# Refining a nanobody against the FF domain of Drosophila melanogaster Rho GTPase-activating protein 190

Target FF domain: YQESAKSRKELLDTRSEAVTRLIRNQITDYHVLWSQGSKMLSQYREWNEFLNIFGHEAGQKLFRRHMKK

Starting nanobody, numbered sequentially along the chain: EVQLVESGGGLVQPGGSLRLSCAASGFDFDEYTMSWVRQAPGKGLEWIGRIGIFGSKYYNPSLESLVTISRDNSKNTLYLQMNSLRAEDTATYYCARNEPVYSGGTYHYYMDVWGQGTTVTVSS

Folding the sequences together gives this model.
Amino acid sequence: YQESAKSRKELLDTRSEAVTRLIRNQITDYHVLWSQGSKMLSQYREWNEFLNIFGHEAGQKLFRRHMKK
Amino acid sequence: EVQLVESGGGLVQPGGSLRLSCAASGFDFDEYTMSWVRQAPGKGLEWIGRIGIFGSKYYNPSLESLVTISRDNSKNTLYLQMNSLRAEDTATYYCARNEPVYSGGTYHYYMDVWGQGTTVTVSS
């Protein structure tokens, strides 16, 4: 099933989910600081686009959620 | 092994209520958007709605007044609450895991894992 139109809320949900998987796959050391993690993730288009659309605070929230595991 | 198992189906009277459960295992449940879909006898699939990883809910407009989707990430369980049930709500109800797929310059959800379904019969 695919949706043909998206609100900003739906876009946030979809992209947040994709970024969450990116972080899980690339950040396997739970001692990594935000400054180090964001530098590591900056090589990925999906991360950079997420930050451009939703801001660094939104990205940091997803990173912190991963690090709590 | 990635698995979804629905339960809670059965026979219910018109006007009644029912809550279905979907138990997830073999993957990080809290990282996936989840959907409910139903199929009435002899009919095609009908999407009911989905719930995102932060709890945002989206419903088929024709069903929104009848259903509520929720999730409990601590129990790896998705729920469908159905109220004021009618004979036309008789169907097999499936839960499905959604995967965001990049296509056409944006992300779309694709339902990649399905449960076996649980059958709801609304007797008149």
């Amino acid at each position: 099933y695919q949706e043909s139109a998206k609100s900003r809320k739906e876009l946030l949900d979809t992209r947040s989910e994709a970024v969450t998987r990116l972080i899980r796959n690339q950040i396997t050391d739970y001692h990594v600081l935000w400054s180090q993690g964001s530098k590591m993730l900056s090589q990925y288009r999906e991360w950079n686009e997420f930050l451009n659309i939703f801001g660094h605070e939104a990205g940091q929230k997803l990173f912190r959620r991963h690090m709590k595991k | 092994e990635v698995q979804l198992v629905e339960s809670g189906g059965g026979l219910v009277q018109p006007g009644g209520s029912l809550r279905l459960s979907c138990a997830a295992s073999g993957f990080d449940f809290d990282e996936y958007t989840m959907s409910w879909v139903r199929q009435a006898p002899g009919k095609g699939l009908e999407w009911i709605g989905r719930i995102g990883i932060f709890g945002s809910k989206y419903y088929n407009p024709s069903l929104e007044s009848l259903v509520t989707i929720s999730r409990d990430n601590s129990k790896n369980t998705l729920y469908l609450q159905m109220n004021s049930l009618r004979a036309e709500d008789t169907a097999t109800y499936y839960c499905a895991r959604n995967e965001p797929v990049y296509s056409g310059g944006t992300y779309h959800y694709y339902m990649d894992v399905w449960g076996q379904g649980t059958t709801v019969t609304v007797s008149s």

All structures and outcomes here are computed predictions, plausible but not verified by measurement.

## Candidate 1

Binder Phe54, which rests against target Leu62, changes to Leu, and Thr106, with no lasting contact, to Gly. Introduce both and you get no shift in predicted binding. The new contacts are uncertain, and the starting design remains the current lead.

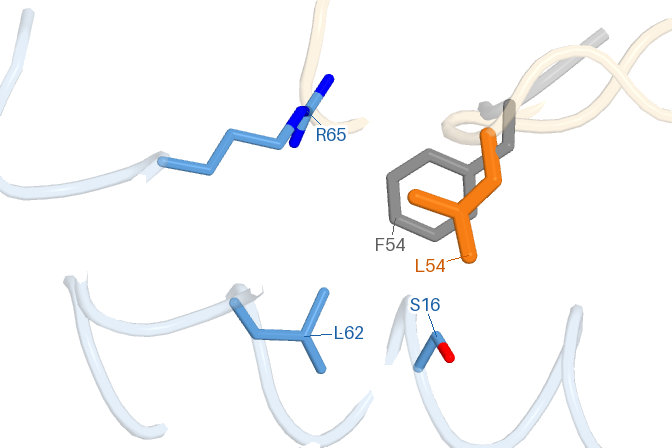
Phe54 to Leu near target Ser16, Leu62 and Arg65, with the old side chain gray, the new orange and target residues blue. Dashes in these pictures mark polar contacts in a single prediction; the description keeps to bonds found in a majority of the models.

## Candidate 2

The binder mutations are Asp30 to Tyr, Ile53 to Asn and noncontacting Met111 to Val. Asp30 forms salt bridges with target Arg65 and Lys69, while Ile53 touches target Glu17. Once these are made, the binder is expected to grip more loosely than the current lead. No reliable pose emerges, but lost charge pairing could contribute.

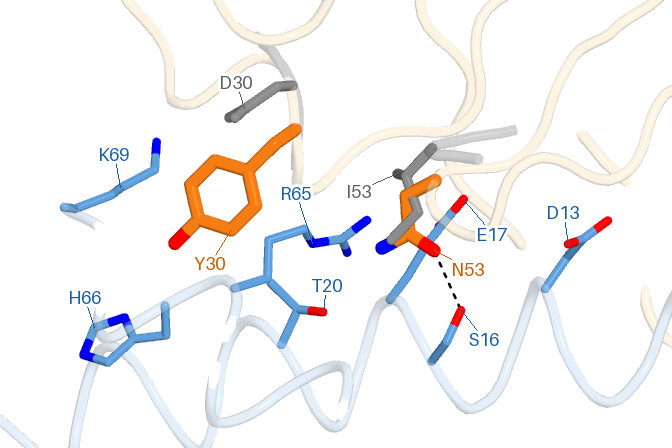
Ile53 to Asn and Asp30 to Tyr near target Glu17, Arg65 and Lys69.

## Candidate 3

Binder Glu31, paired with target Arg24 and Lys69, becomes Tyr, and Tyr109, hydrogen-bonded to target Glu17, becomes Phe. The pair has a neutral influence on modelled binding and is not kept. Tyr31 lies against target Thr20, Arg21, Arg24 and Lys69, and Phe109 reaches target Glu3 and Ala5. Added packing may offset the lost salt bridges.

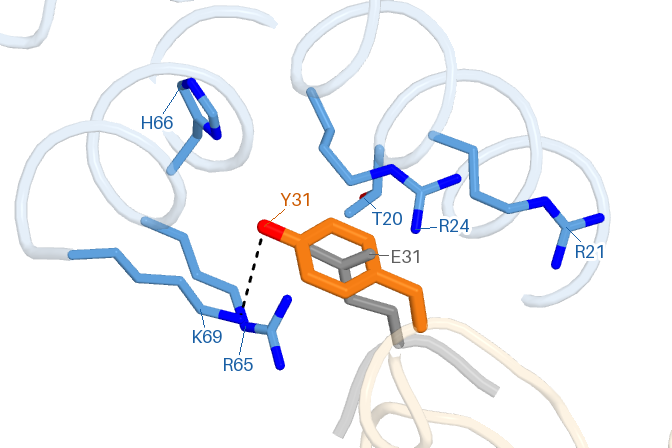
Glu31 to Tyr near target Thr20, Arg21, Arg24 and Lys69.

## Candidate 4

Binder Phe54, beside target Leu62, again becomes Leu, now with noncontacting Thr106 to Arg. What you get is a slight decline in predicted binding, with no dependable pose. Only position 106 differs from candidate 1, suggesting that arginine suits it a little less than glycine.

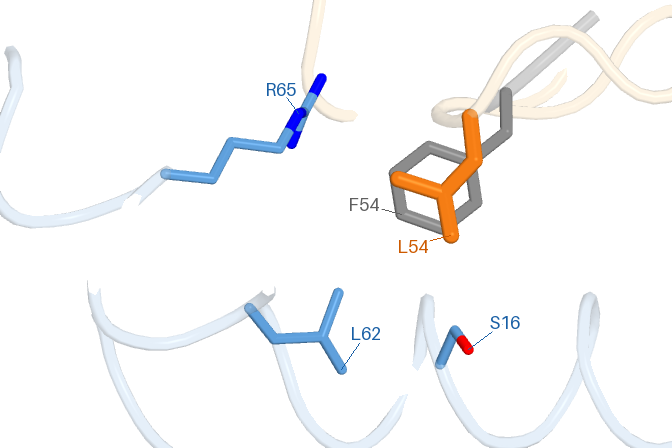
Phe54 to Leu near target Ser16, Leu62 and Arg65.

## Candidate 5

Binder Pro100, against target Glu17 and Ala18, becomes Leu, and Tyr109, contacting target Thr14 and Glu17, becomes His. With both made, the binder is predicted to hold more tightly, and this becomes the current lead. Leu100 extends its packing to target Thr14, which His109 only grazes. The larger aliphatic side chain may cover the helix better, though neither mutation is tested alone.

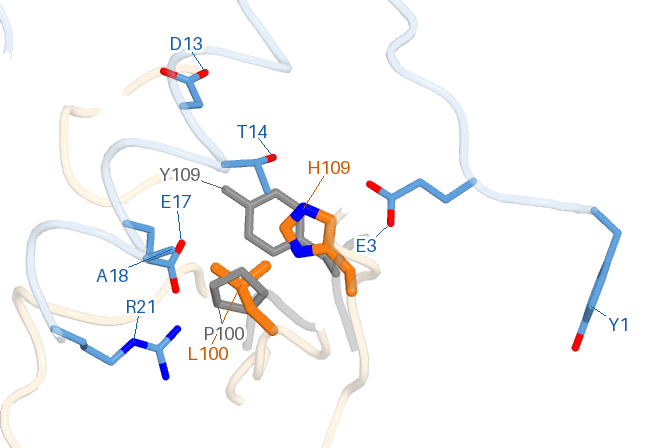
Pro100 to Leu and Tyr109 to His near target Thr14, Glu17 and Ala18.

## Candidate 6

Binder Asp28, salt-bridged to target Arg24, becomes Glu, and Gly52, without a steady partner, becomes Gln. These mutations favor computed binding and are carried forward. Glu28 still leans on target Arg24, while Gln52 hydrogen-bonds to target Thr14, plausibly spanning a gap that glycine leaves open.

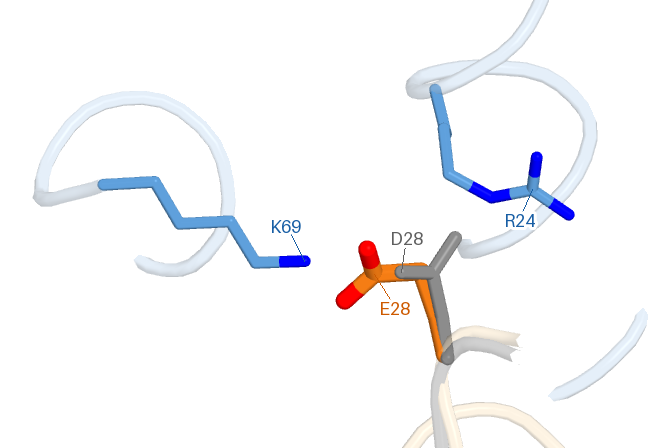
Asp28 to Glu near target Arg24 and Lys69.

## Candidate 7

Binder Asp30, now just brushing target Lys69, becomes Tyr, and Ser56, hydrogen-bonded to target Lys9 and Asp13, becomes Lys. Introduce these and predicted binding falls sharply. The contacts are unresolved, but both positions may accommodate small side chains more easily.

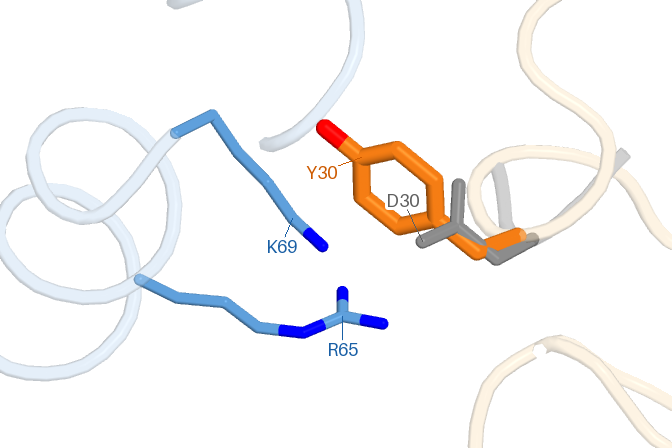
Asp30 to Tyr near target Arg65 and Lys69.

## Candidate 8

The binder takes Asp30 to Tyr, Thr33 to Asn, Ile53 to Tyr and Glu99 to Gly. Asp30 grazes target Lys69, Thr33 and Ile53 contact target Glu17, and Glu99 pairs with target Arg21. Once these are made, the expected grip is far looser. With no trustworthy pose, disruption around target Glu17 is only one possible cause.

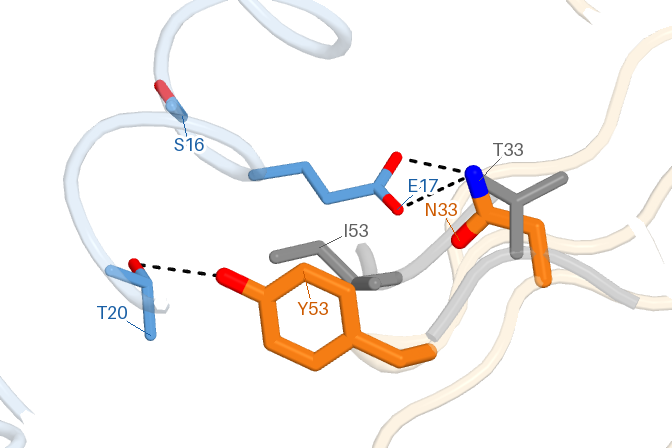
Ile53 to Tyr and Thr33 to Asn near target Ser16, Glu17 and Thr20.

## Candidate 9

The binder mutations are Glu31 to Gln, Ser56 to Leu and Tyr58 to Asn. Glu31 pairs with target Arg24 and Lys69, and the other two hydrogen-bond to target Asp13. The combination strongly disfavors modelled binding. Gln31 hydrogen-bonds to target Arg24, Leu56 lies against target Lys9, Glu10 and Asp13, and Asn58 scarcely reaches the target. Losing a charge and both hydroxyls probably outweighs the new packing.

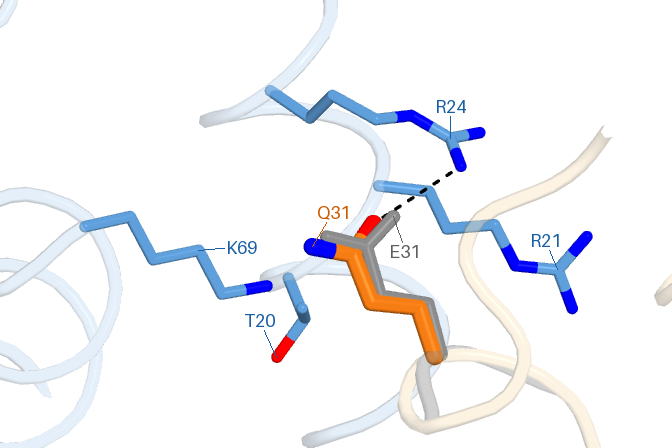
Glu31 to Gln near target Arg24 and Lys69.

## Candidate 10

The binder takes Glu28 to Asp, Arg50 to Tyr, Gln52 to Tyr and Tyr58 to Lys. The old residues contact target Arg24, Glu10, Thr14 and Asp13, respectively. Introduce all four and you get a decline in predicted binding. Asp28 pairs with target Arg24 and Lys58 with target Glu10, while Tyr50 loses contact and Tyr52 rests on target Asp13. The lost hydrogen bonds to target Asp13 and Thr14 may be responsible.

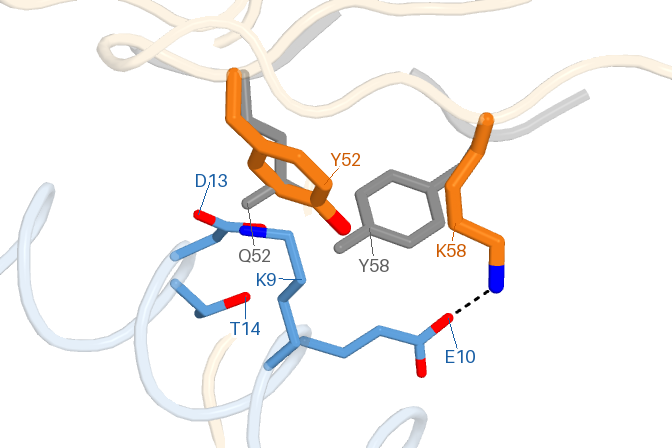
Tyr58 to Lys and Gln52 to Tyr near target Glu10, Asp13 and Thr14.

## Candidate 11

Binder Ile53, against target Glu17, becomes His, and Tyr102, contacting target Arg45 and Glu49, becomes Asn. With both made, the binder is predicted to hold far more loosely. Its placement is unclear, though either mutation could remove useful packing.

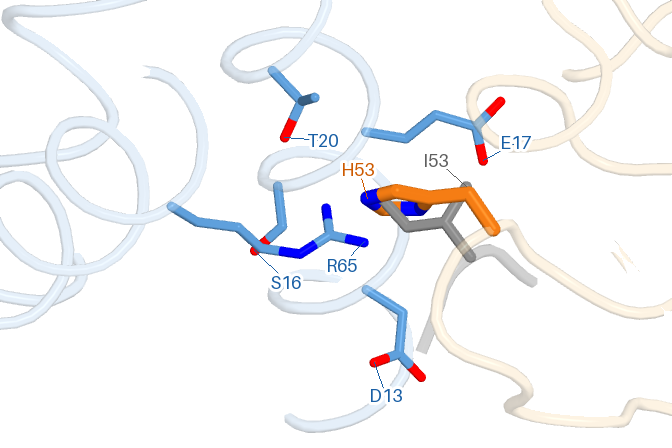
Ile53 to His near target Asp13, Ser16 and Glu17.

## Candidate 12

The binder mutations are Gln52 to Ile, Tyr58 to Lys and His109 to Tyr. Gln52 and Tyr58 hydrogen-bond to target Thr14 and Asp13, respectively, and His109 skims target Thr14. This set disfavors computed binding. Ile52 and Tyr109 settle against target Asp13 and Thr14, and Lys58 replaces binder Arg50 as the partner of target Glu10. Again, packing seems a poor substitute for those hydrogen bonds.

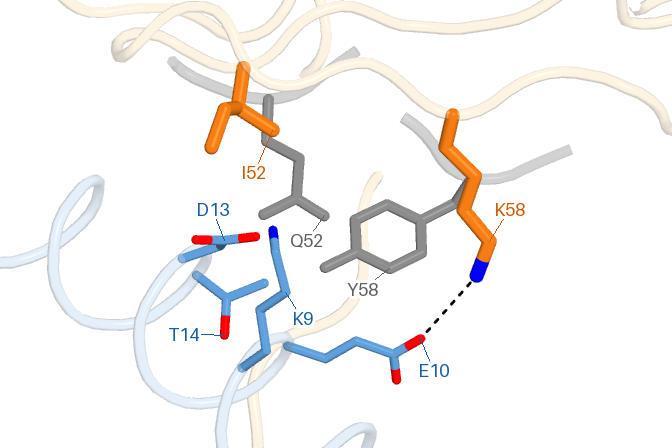
Tyr58 to Lys and Gln52 to Ile near target Glu10, Asp13 and Thr14.

## Candidate 13

Binder Phe54, against target Ser16, Leu62 and Arg65, becomes Leu, and Ser56, bonded to target Lys9 and Asp13, becomes Thr. Gly104 to Ser and Asp112 to Ala alter noncontacting binder positions. Introduce these and predicted binding improves, giving a new current lead.

Leu54 shifts onto target Leu12 and Asp13, and Thr56 touches target Glu10 while keeping a hydrogen bond to Asp13. Binder residues 53, 54 and 56 all gain backbone hydrogen bonds with that aspartate. Since Leu54 brings no gain in earlier candidates, it may depend on Thr56 or other accumulated mutations.

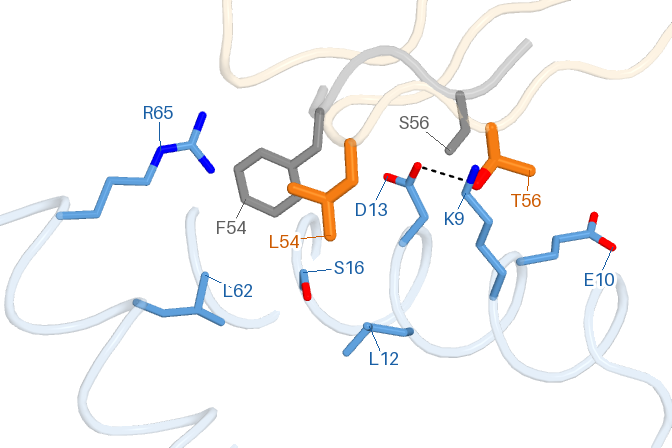
Phe54 to Leu and Ser56 to Thr near target Glu10, Leu12, Asp13 and Leu62.

## Candidate 14

The binder takes Arg50 to Lys, Thr56 to Arg and Tyr102 to Gln. Arg50 grazes target Glu10, Thr56 bonds to target Asp13, and Tyr102 leans on target Arg45. Once these are made, the modelled grip loosens. Lys50 stays marginal, Gln102 loses contact, and Arg56 forms a salt bridge with target Asp13. That bridge apparently cannot repay hydrogen bonds lost at target Thr14 and Glu17.

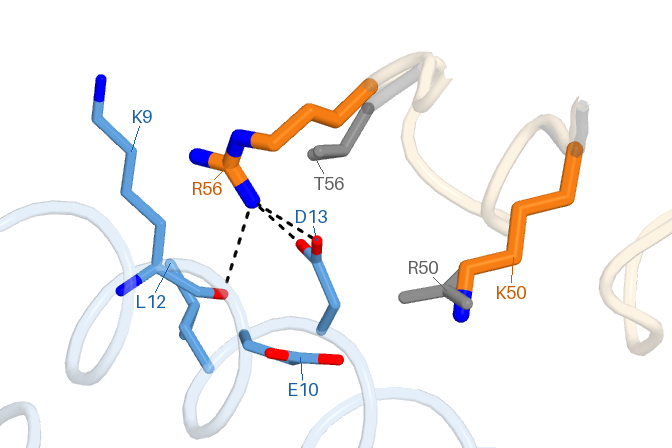
Thr56 to Arg and Arg50 to Lys near target Glu10 and Asp13, with the old binder overlaid on the new pose.

## Candidate 15

Binder Lys57 becomes Thr and Glu99 becomes Gln, neither having a steady contact in the current lead. The influence on predicted binding is neutral, so neither is kept. Thr57 brushes target Lys6 and Gln99 stays free. Binder Asp30 and Glu31 lose their bridges to target Lys69, which may therefore be a secondary partner.

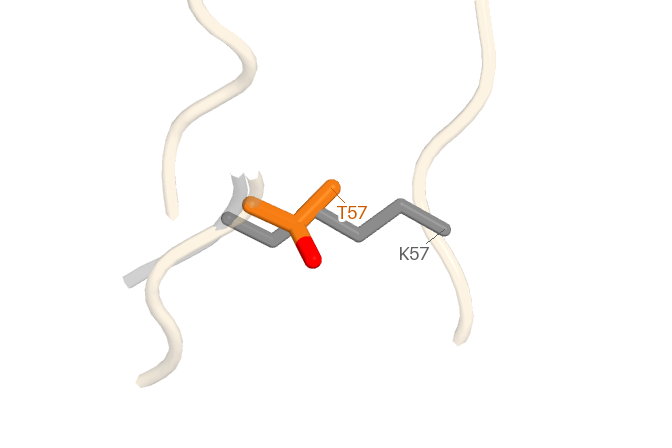
Lys57 to Thr, with no target residue close enough to draw.

## Candidate 16

Binder Glu31, paired with target Arg24 and Lys69, becomes Gln, and Leu54, against target Leu12 and Asp13, becomes His. Introduce both and you get a large decline in expected binding. No pose is convincing, but losing an acid and a hydrophobic contact together could explain it.

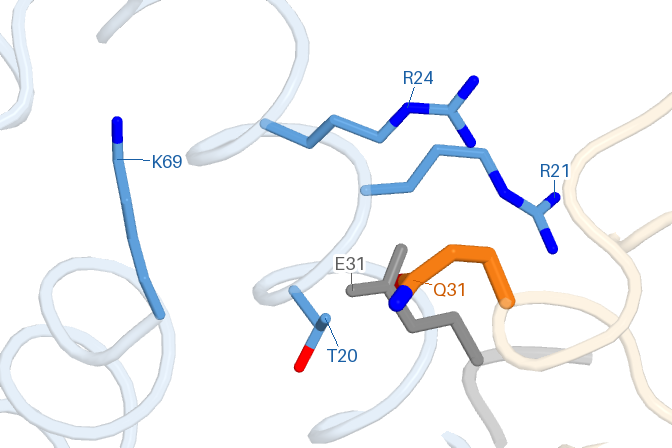
Glu31 to Gln near target Arg21, Arg24 and Lys69.

## Candidate 17

Binder Tyr58, resting on target Glu10, becomes Lys, alongside Lys57 to Thr and Ser103 to Ala at noncontacting positions. With these made, the binder is predicted to grip more tightly and becomes the current lead. Lys58 only skims target Glu10 and the others make no stable contact, so the contacts do not explain the gain. Unlike in candidates 10 and 12, Tyr58 has no hydrogen bond to lose, which may make it easier to replace.

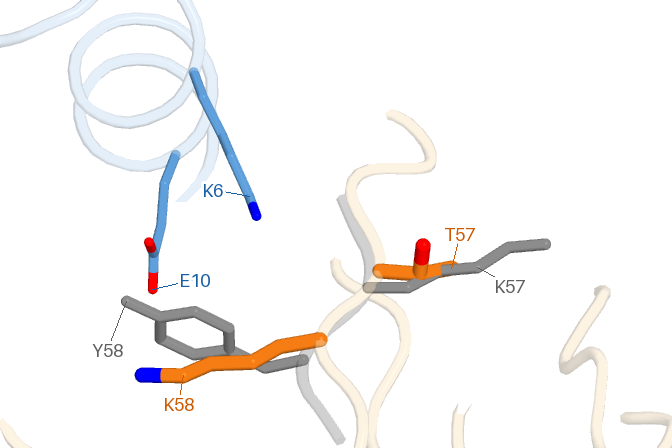
Tyr58 to Lys and Lys57 to Thr near target Lys6 and Glu10.

## Candidate 18

The binder reverts Glu28 to Asp, Gln52 to Gly and His109 to Tyr. Glu28 pairs with target Arg24 and Lys69, Gln52 bonds to target Thr14, and His109 grazes target Thr14 and Glu17. The reversions are neutral for computed binding and are not kept. Asp28 retains the bridges, and Tyr109 hydrogen-bonds to target Thr14 and Glu17, perhaps compensating for the missing glutamine.

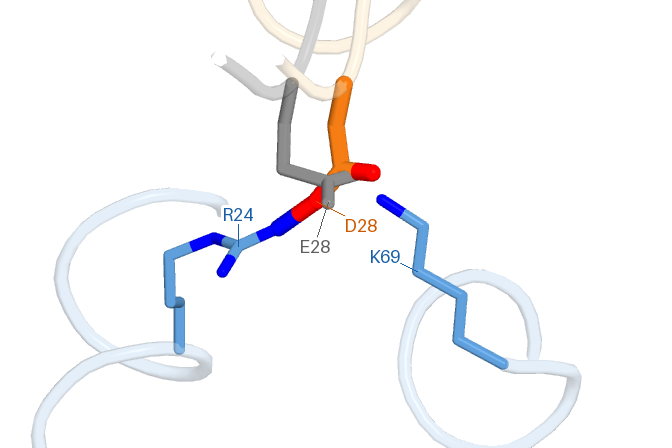
Glu28 to Asp near target Arg24 and Lys69.

## Candidate 19

Binder Ile53, against target Ser16 and Glu17, becomes Tyr, and Thr56, contacting target Glu10 and Asp13, becomes Arg. Introduce these and predicted binding drops steeply. The pose is uncertain, but bulkier side chains may crowd the loop around target Asp13.

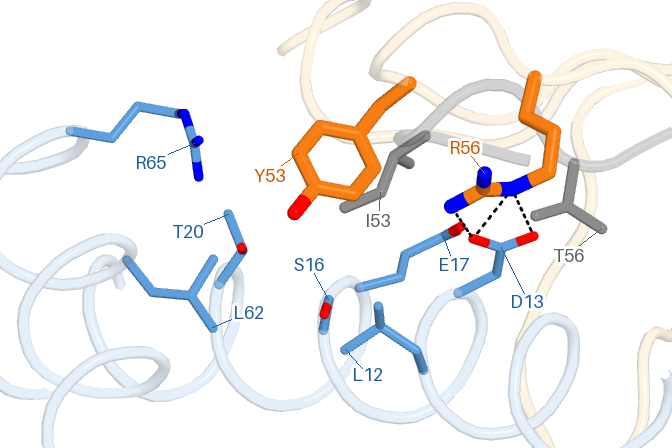
Ile53 to Tyr and Thr56 to Arg near target Asp13, Ser16 and Glu17.

## What this target wants

Candidate 17 is the best overall, with far better predicted binding than the start and a moderately confident interface. It carries the mutations of candidates 5, 6, 13 and 17.

Its sequence: EVQLVESGGGLVQPGGSLRLSCAASGFEFDEYTMSWVRQAPGKGLEWIGRIQILGTTKYNPSLESLVTISRDNSKNTLYLQMNSLRAEDTATYYCARNELVYASGTYHHYMAVWGQGTTVTVSS

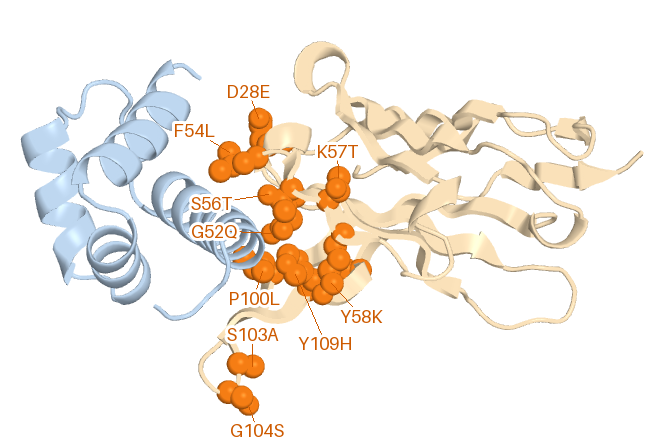
The final complex, with the target pale blue, the binder pale orange and side chains that differ from the start as orange spheres.

The predictions favor acids at binder positions 28, 30 and 31, facing the basic patch of target Arg24, Arg65 and Lys69, although Tyr31 is tolerated in one combination. Along the target helix they favor hydrogen bonds: binder Thr33 to target Glu17, Gln52 or Tyr109 to target Thr14, and Thr56 and the neighboring backbone to target Asp13. Aliphatic binder residues at 53, 54 and 100 supply packing, while Tyr102 meets target Arg45, Tyr107 covers target Ala18, and Arg50 pairs with target Glu10.

The predictions disfavor binders carrying Tyr30, Gln31, Asn, His or Tyr at 53, or Lys, Leu or Arg at 56. Because these mutations always arrive with others, their individual costs remain inferences. Context also matters, since Leu54 and Lys58 each appear in both weaker and stronger predicted binders.